# Mutating a nanobody against the XisI protein

The target was the XisI protein from Chloroflexota: MDRIDDYVEVVRHAVADYANATTFQASTFFSQDDEHDIYSVIVVPDLPRPFPARVVVMARIVGENIVIDEDTTDRPLYEALLRRGIPREKIILAYAGEQPPASN

The starting nanobody, numbered sequentially along its chain, was: QVQLQESGGGLVQAGGSLRLSCAASGRGFSGYVMGWFRQAPGKEREFVAAISRSGGKTYDADSVKGRFAISRDNAKNTVYLQMNSLKPEDTAVYYCAAILPLFRPSLPELYIYWGQGTQVTVSS

Computed backbone of the complex, before any changes:
Amino acid sequence: MDRIDDYVEVVRHAVADYANATTFQASTFFSQDDEHDIYSVIVVPDLPRPFPARVVVMARIVGENIVIDEDTTDRPLYEALLRRGIPREKIILAYAGEQPPASN
Amino acid sequence: QVQLQESGGGLVQAGGSLRLSCAASGRGFSGYVMGWFRQAPGKEREFVAAISRSGGKTYDADSVKGRFAISRDNAKNTVYLQMNSLKPEDTAVYYCAAILPLFRPSLPELYIYWGQGTQVTVSS
């Protein structure tokens, strides 16, 4: 799994698995920006809305790295990426304070 | 819509025990992960414990591990916090809260419903 195009499909599928149109008192939606390689899941609460819509997980492909900007789950996205063959050194947990390499 | 009300707080000597209760009204209690948080004056709200929908999994903050036990009774729409070996640093307002199962239960900003809190004061 060395090609960046292969990583795009792996990341897209891994993030999309967090979307579930049927969840308890809220709905989740997958969203992507292919131009910038950004993949996310948003949760939107049912009416009346007891909390705002928010990002559940968000991953970006930046150069040769996968940057996880947000993960609010108790099943970390990076573990899902590891199971799908992404090497740990390619994954940057920005939400946990990890820094990407100085050069892309 | 879930409304939460804590009870069981009070004044207790160090080394003592208290049991907090959180009664839920409204619909859907059994669908939520339930948590306990606490806040001392001038401090950030701190995660204490959480329990899965079924009660089969619990989460404990390191500061209370081995001393506090969370439990729930879905038939009575109630969650409990048994607090043993209490220390003065456990003094705080304790809050019961509900969160969706998809979220990490230690993150207070993701909790949807909150009780009004109950004061626990541990004297030395």

All structures and binding outcomes here were computed predictions, not measurements.

## Trial 1: Leu102→Met

For the binder carrying Leu102→Met in CDR3, the predicted association with the target was on par with that of the starting design. Leucine had rested against target Val56. The longer, more flexible methionine also reached target Thr23, Thr28 and Val43, and its backbone hydrogen-bonded to that of Asp74. Binder Phe103 lost its own contact with Val43, however, which may have offset the gains. The starting design remained the current lead.

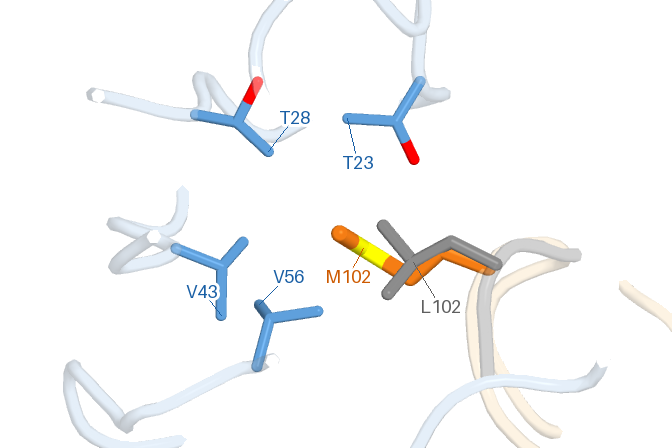
Leu102→Met, with the old side chain in gray, the new one in orange, and target Thr23, Thr28, Val43 and Val56 in blue. Throughout, dashed lines are the polar contacts of just the one model drawn; a bond that most other predictions lack is treated as absent in the text.

## Trial 2: Leu100→Gln

The Leu100→Gln variant's predicted affinity was higher than that of the current lead. This CDR3 leucine had lain against target Phe24 and Phe51. Glutamine kept both contacts and added a hydrogen bond to the Phe24 backbone, so it probably suited the site by offering methylenes to the rings and an amide to the main chain. Binder Pro101 also settled against target Thr22 and Thr23, while binder Tyr32 lost its hydrogen bond to target Gln25. The mutation was carried forward.

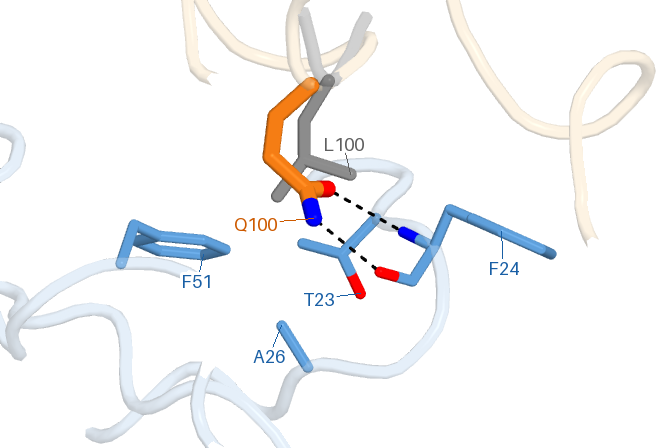
Leu100→Gln beside target Thr23, Phe24, Ala26 and Phe51.

## Trial 3: Tyr59→Asn and Phe103→Ile

With Tyr59→Asn and Phe103→Ile, the binder was predicted to bind more avidly than the current lead. In CDR2, Tyr59 had by now only grazed target Asp74, and asparagine made no lasting contact. In CDR3, Phe103 had leaned on target Val43, Arg54 and Thr72, whereas isoleucine sat against Val56.

Binder Leu102 gained a main-chain hydrogen bond with target Asp74, and binder Leu107 met target Thr72, although binder Arg104 lost its packing against target Thr73. The smaller residue at 103 may have let the loop seat better, but the effects of the two mutations could not be separated. Both were kept.

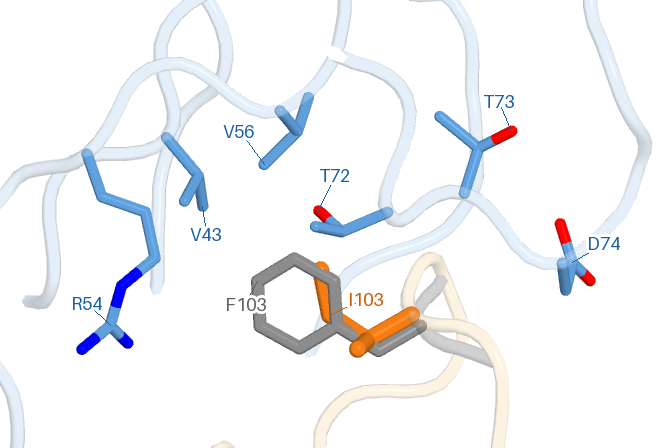
Phe103→Ile among target Val43, Arg54, Val56 and Thr72.

## Trial 4: Gly28→His, Tyr32→Ala and Arg104→Asn

For the binder carrying Gly28→His, Tyr32→Ala and Arg104→Asn, the computed association was strongly disfavored relative to the current lead. No reliable pose emerged, leaving only the old contacts to reason from. In CDR1, Gly28 had brushed target Phe24 and Tyr32 had rested on it. In CDR3, Arg104 had formed a salt bridge with target Asp71 and hydrogen bonds to the backbone of Asp71, Thr72 and Thr73. A short, neutral asparagine could hardly replace that network, though losing the tyrosine ring may also have mattered.

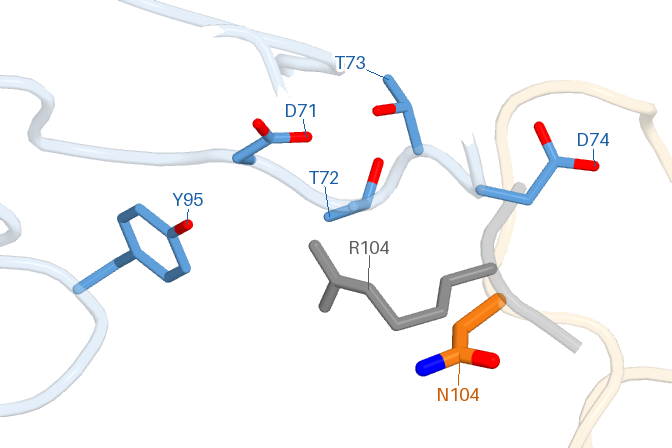
Arg104→Asn beside target Asp71, Thr72, Thr73 and Asp74.

## Trial 5: Pro101→Asn

The Pro101→Asn variant's modelled affinity was far lower than that of the current lead. The CDR3 proline had nestled against target Thr22 and Thr23, and without it the binder could not be placed with confidence. Since this mutation came alone, the loss could be assigned to it. Proline's ring both restrains the backbone and offers a small nonpolar surface, and a flexible, polar asparagine presumably supplied neither.

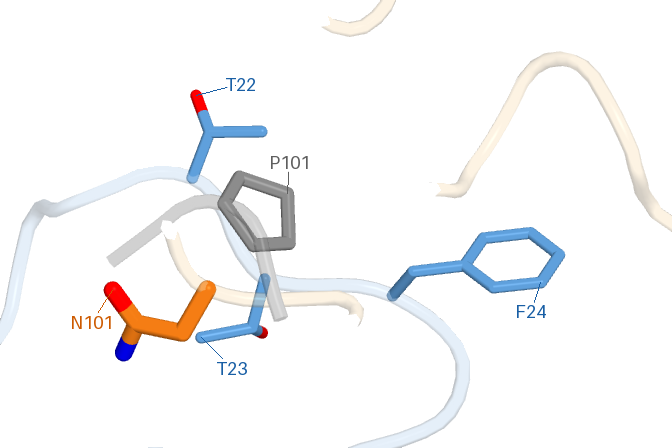
Pro101→Asn laid onto the earlier design's pose, with target Thr22, Thr23 and Phe24.

## Trial 6: Arg53→Pro, Arg104→Pro and Tyr113→Phe

With Arg53→Pro, Arg104→Pro and Tyr113→Phe, the binder was expected to bind much less avidly than the current lead, and its position on the target was uncertain. Arg53 in CDR2 had only skimmed target Thr22 and Thr23, as Tyr113 in CDR3 had skimmed target Pro50. The likeliest cause was therefore at 104, where proline has neither a charge for target Asp71 nor a backbone NH to donate. The other proline could also have distorted CDR2.

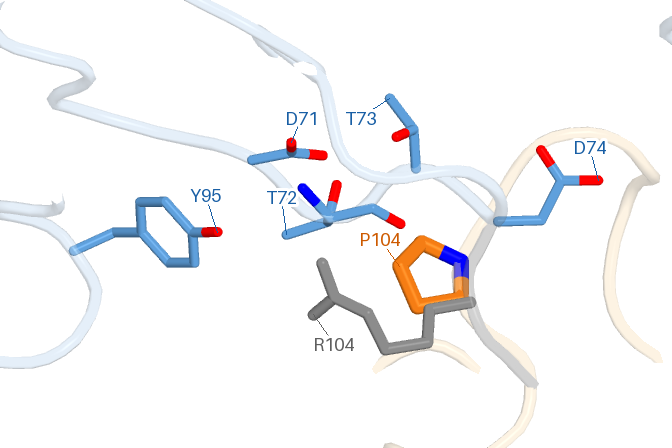
Arg104→Pro laid onto the earlier design's pose, with target Asp71 through Asp74 and Tyr95.

## Trial 7: Gly31→Leu and Ile103→Leu

For the binder carrying Gly31→Leu and Ile103→Leu, predicted association was much less favorable than for the current lead. Gly31 in CDR1 had made glancing contact with target Phe24, and Ile103 had sat on target Val56. The variant gave no dependable pose, so its contacts could not explain the drop. Added bulk at 31 might have crowded CDR1, or moving the side-chain branch at 103 might have spoiled a close fit.

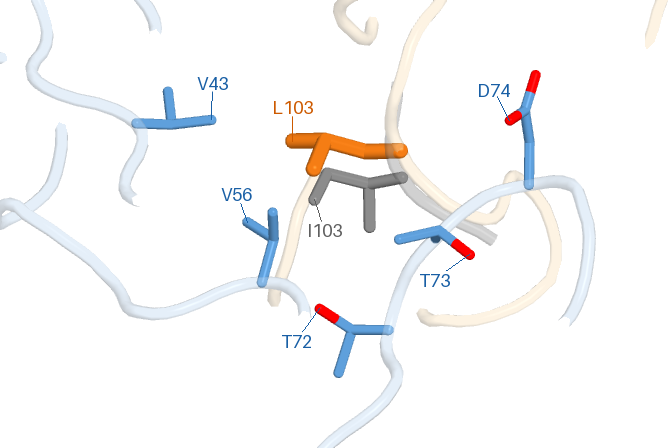
Ile103→Leu near target Val43, Val56 and Thr72.

## Trial 8: Pro101→Val, Ile103→Val and Leu110→Tyr

The variant with Pro101→Val, Ile103→Val and Leu110→Tyr had a computed affinity far below that of the current lead. All three CDR3 residues had touched the target: Pro101 at Thr22 and Thr23, Ile103 at Val56, and Leu110 at Arg54 and Thr72. No trustworthy complex was obtained. Given trial 5, losing the proline may have been enough, although trimming 103 or enlarging 110 could have contributed.

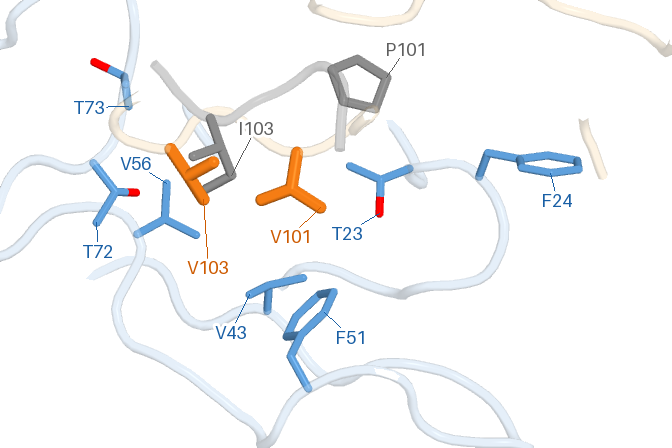
Pro101→Val and Ile103→Val with target Thr23, Phe24, Val56 and Thr72.

## Trial 9: Leu102→Met, Ser106→Thr and Pro108→Ile

With Leu102→Met, Ser106→Thr and Pro108→Ile, all in CDR3, the binder was predicted to hold the target more tightly than the current lead did. Methionine kept leucine's contacts with target Thr23 and Val56 and its main-chain bond with Asp74, and extended to Ala21 and Thr28. Binder Tyr32 regained its hydrogen bond to target Gln25, and binder Ile103 picked up target Thr72.

Positions 106 and 108 had no persistent target contact before or after. Methionine alone had made little difference in trial 1, so the gain may have depended on the intervening mutations, or on 106 and 108 reshaping the loop. All three mutations passed into the current lead.

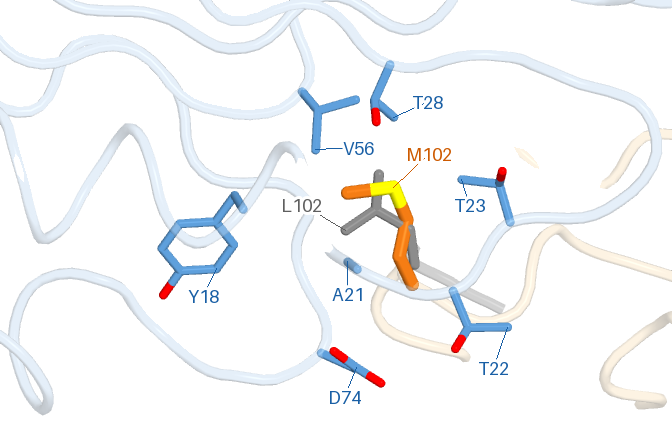
Leu102→Met among target Ala21, Thr23, Thr28, Val56 and Asp74.

## Trial 10: Gly28→Asp, Tyr32→Arg and Leu107→Phe

For the binder carrying Gly28→Asp, Tyr32→Arg and Leu107→Phe, the modelled association was heavily disfavored against the current lead, with no convincing pose. Gly28 had lain at the edge of target Phe24, Tyr32 had engaged both Phe24 and Gln25, and Leu107 had rested on target Thr72. New charges beside the Phe24 ring may have been costly, as may a bulkier side chain over Thr72.

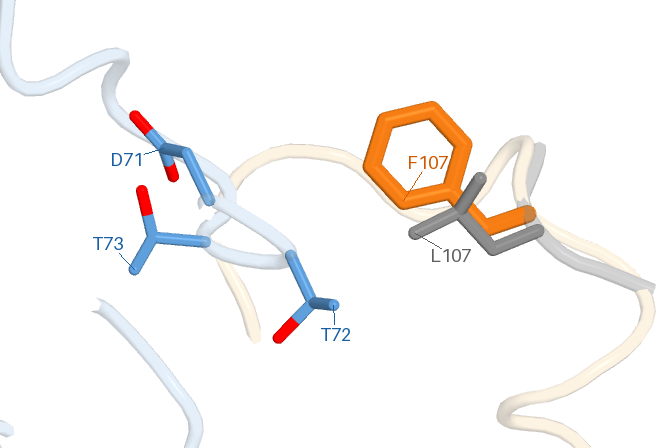
Leu107→Phe laid onto the earlier design's pose, with target Asp71, Thr72 and Thr73.

## Trial 11: Tyr32→Ser and Ile103→Phe

The variant with Tyr32→Ser and Ile103→Phe had a much lower predicted affinity than the current lead. Serine still touched target Phe24 but lost the hydrogen bond to Gln25, and phenylalanine kept target Thr72 but left Val56. The losses spread along the binder's CDR3, where Gln100 parted from target Phe51, Met102 from Thr28, and Ile112 from Pro50.

A new backbone hydrogen bond from binder Arg27 to target Gln25, and a contact between binder Arg53 and target Thr22, evidently did not compensate. Shrinking one side chain while enlarging the other may have shifted the whole interface.

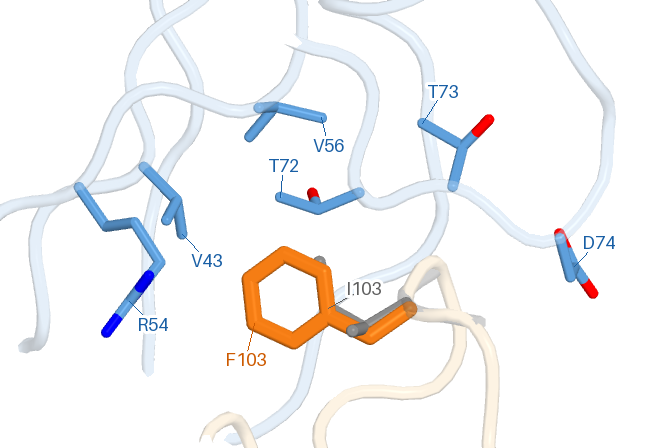
Ile103→Phe with target Val43, Arg54, Val56 and Thr72.

## Trial 12: Met102→Leu and Ile103→Asn

With Met102→Leu and Ile103→Asn, the binder was computed to bind far less avidly than the current lead. Leucine retained the main-chain bond with target Asp74 but none of methionine's packing against Ala21, Thr23, Thr28 and Val56. Where isoleucine had pressed on target Val56 and Thr72, asparagine merely brushed Thr72 through Asp74. Leucine had served at 102 in earlier leads, which suggested that a polar residue facing this nonpolar patch was the larger problem.

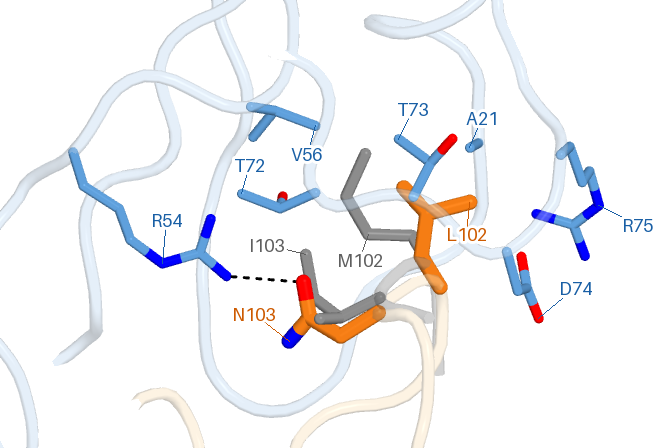
Met102→Leu and Ile103→Asn with target Ala21, Val56, Thr72 and Asp74.

## Trial 13: Pro101→His, Ile103→Asn and Arg104→Lys

For the binder carrying Pro101→His, Ile103→Asn and Arg104→Lys, predicted association was sharply disfavored relative to the current lead. The original residues had engaged target Thr22 and Thr23, Val56, and the stretch from Asp71 to Thr73. The variant could not be positioned reliably. It had given up a backbone restraint, a hydrophobic side chain and a guanidinium group at once, and any of these might have accounted for the loss.

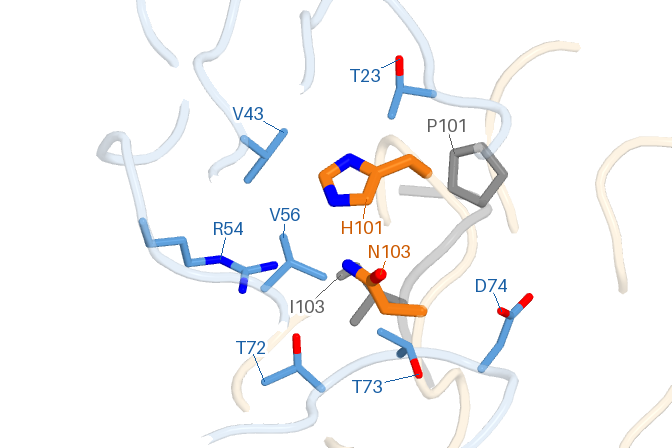
Pro101→His and Ile103→Asn laid onto the earlier design's pose, with target Thr23, Val56 and Thr72.

## Trial 14: Arg104→Lys and Ile112→Arg

The modelled affinity of the variant with Arg104→Lys and Ile112→Arg was far lower than that of the current lead. Lysine kept only the main-chain bond with target Thr72, losing the packing there, the salt bridge to Asp71 and the bonds to the Asp71 and Thr73 backbone. Positive charge alone apparently could not stand in for arginine's flat array of hydrogen-bond donors.

Further along CDR3, Arg112 kept isoleucine's contact with target Phe51 but not with Pro50. Binder Tyr113 also left Pro50, and binder Gln100 left Phe51, so either mutation could have driven the result.

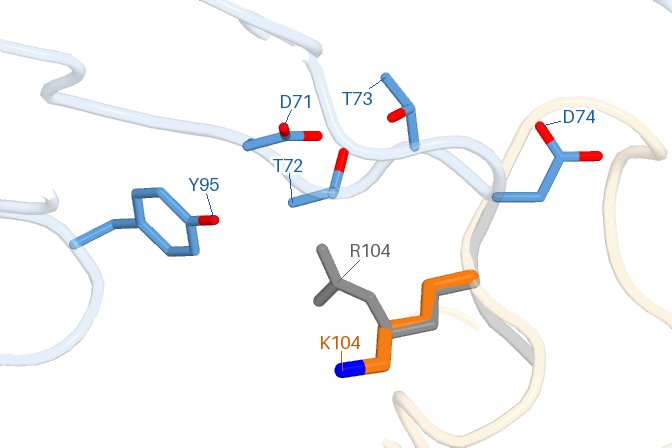
Arg104→Lys beside target Asp71, Thr72, Thr73 and Asp74.

## Trial 15: Arg53→Asn and Leu107→Asn

With Arg53→Asn and Leu107→Asn, the binder was expected to bind less avidly than the current lead. Position 53 lost its faint contact with target Thr22. Asn107 only grazed target Thr72, which leucine had covered, and binder Ile103 came away from target Val56. Leucine probably suited the threonine's methyl group better than an amide did, though a contribution from 53 could not be excluded.

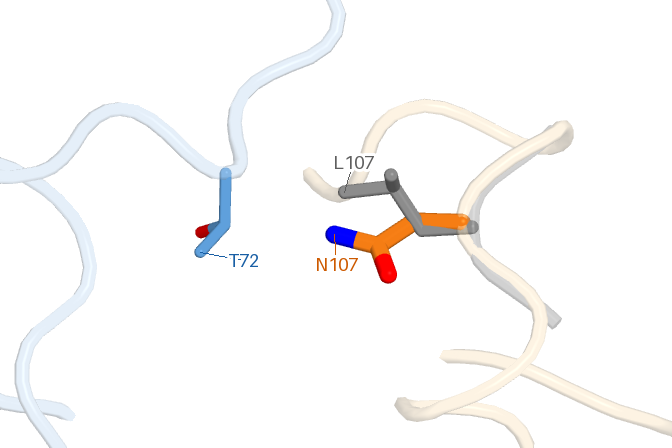
Leu107→Asn beside target Thr72.

## Trial 16: Arg104→Tyr and Leu107→Tyr

For the binder carrying Arg104→Tyr and Leu107→Tyr, the computed association was far less favorable than for the current lead, and no credible pose was found. Both original side chains had lain against target Thr72. Tyrosine could not supply the salt bridge to target Asp71, and two rigid rings may have crowded the same short stretch of the target.

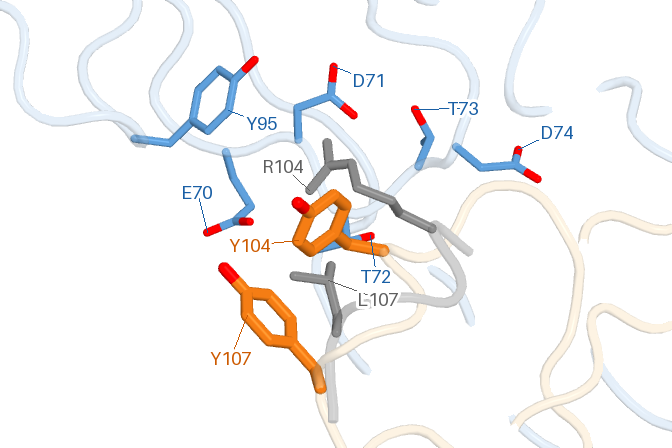
Arg104→Tyr and Leu107→Tyr with target Glu70 through Asp74 and Tyr95.

## The final design

The best design came from trial 9 and carried Tyr59→Asn, Leu100→Gln, Leu102→Met, Phe103→Ile, Ser106→Thr and Pro108→Ile. Its predicted binding was far better than that of the starting nanobody, and its interface was modelled with confidence.

Its sequence was: QVQLQESGGGLVQAGGSLRLSCAASGRGFSGYVMGWFRQAPGKEREFVAAISRSGGKTNDADSVKGRFAISRDNAKNTVYLQMNSLKPEDTAVYYCAAIQPMIRPTLIELYIYWGQGTQVTVSS

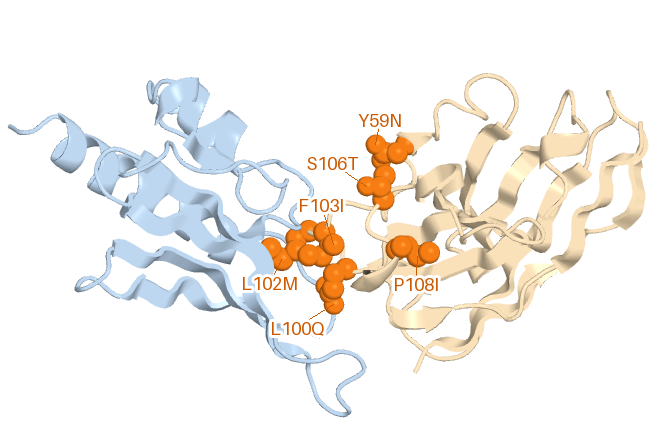
The final complex, with the target in pale blue, the binder in pale orange, and side chains that differ from the start as orange spheres.

## What this target wants from a binder

The predictions favored an interface carried by CDR3, chiefly binder positions 100 to 104. Single mutations supported glutamine at 100, which bonded to the backbone of target Phe24, and proline at 101, against target Thr22 and Thr23. Combined mutations pointed to methionine at 102 and a compact, hydrophobic isoleucine at 103, both over target Val56. They also favored arginine at 104, pairing with target Asp71 and the adjoining backbone. Every variant lacking it fared far worse, although it was never replaced alone.

Around this core, the favored binder kept Tyr32 against target Phe24 and Gln25, aliphatic Leu107 and Leu110 over target Thr72, and Ile112 and Tyr113 at the target's Pro50–Phe51 loop. The predictions argued against replacing Pro101 and, less directly, against exchanging Arg104 even for lysine, making 103 or 107 polar, or removing the ring at 32.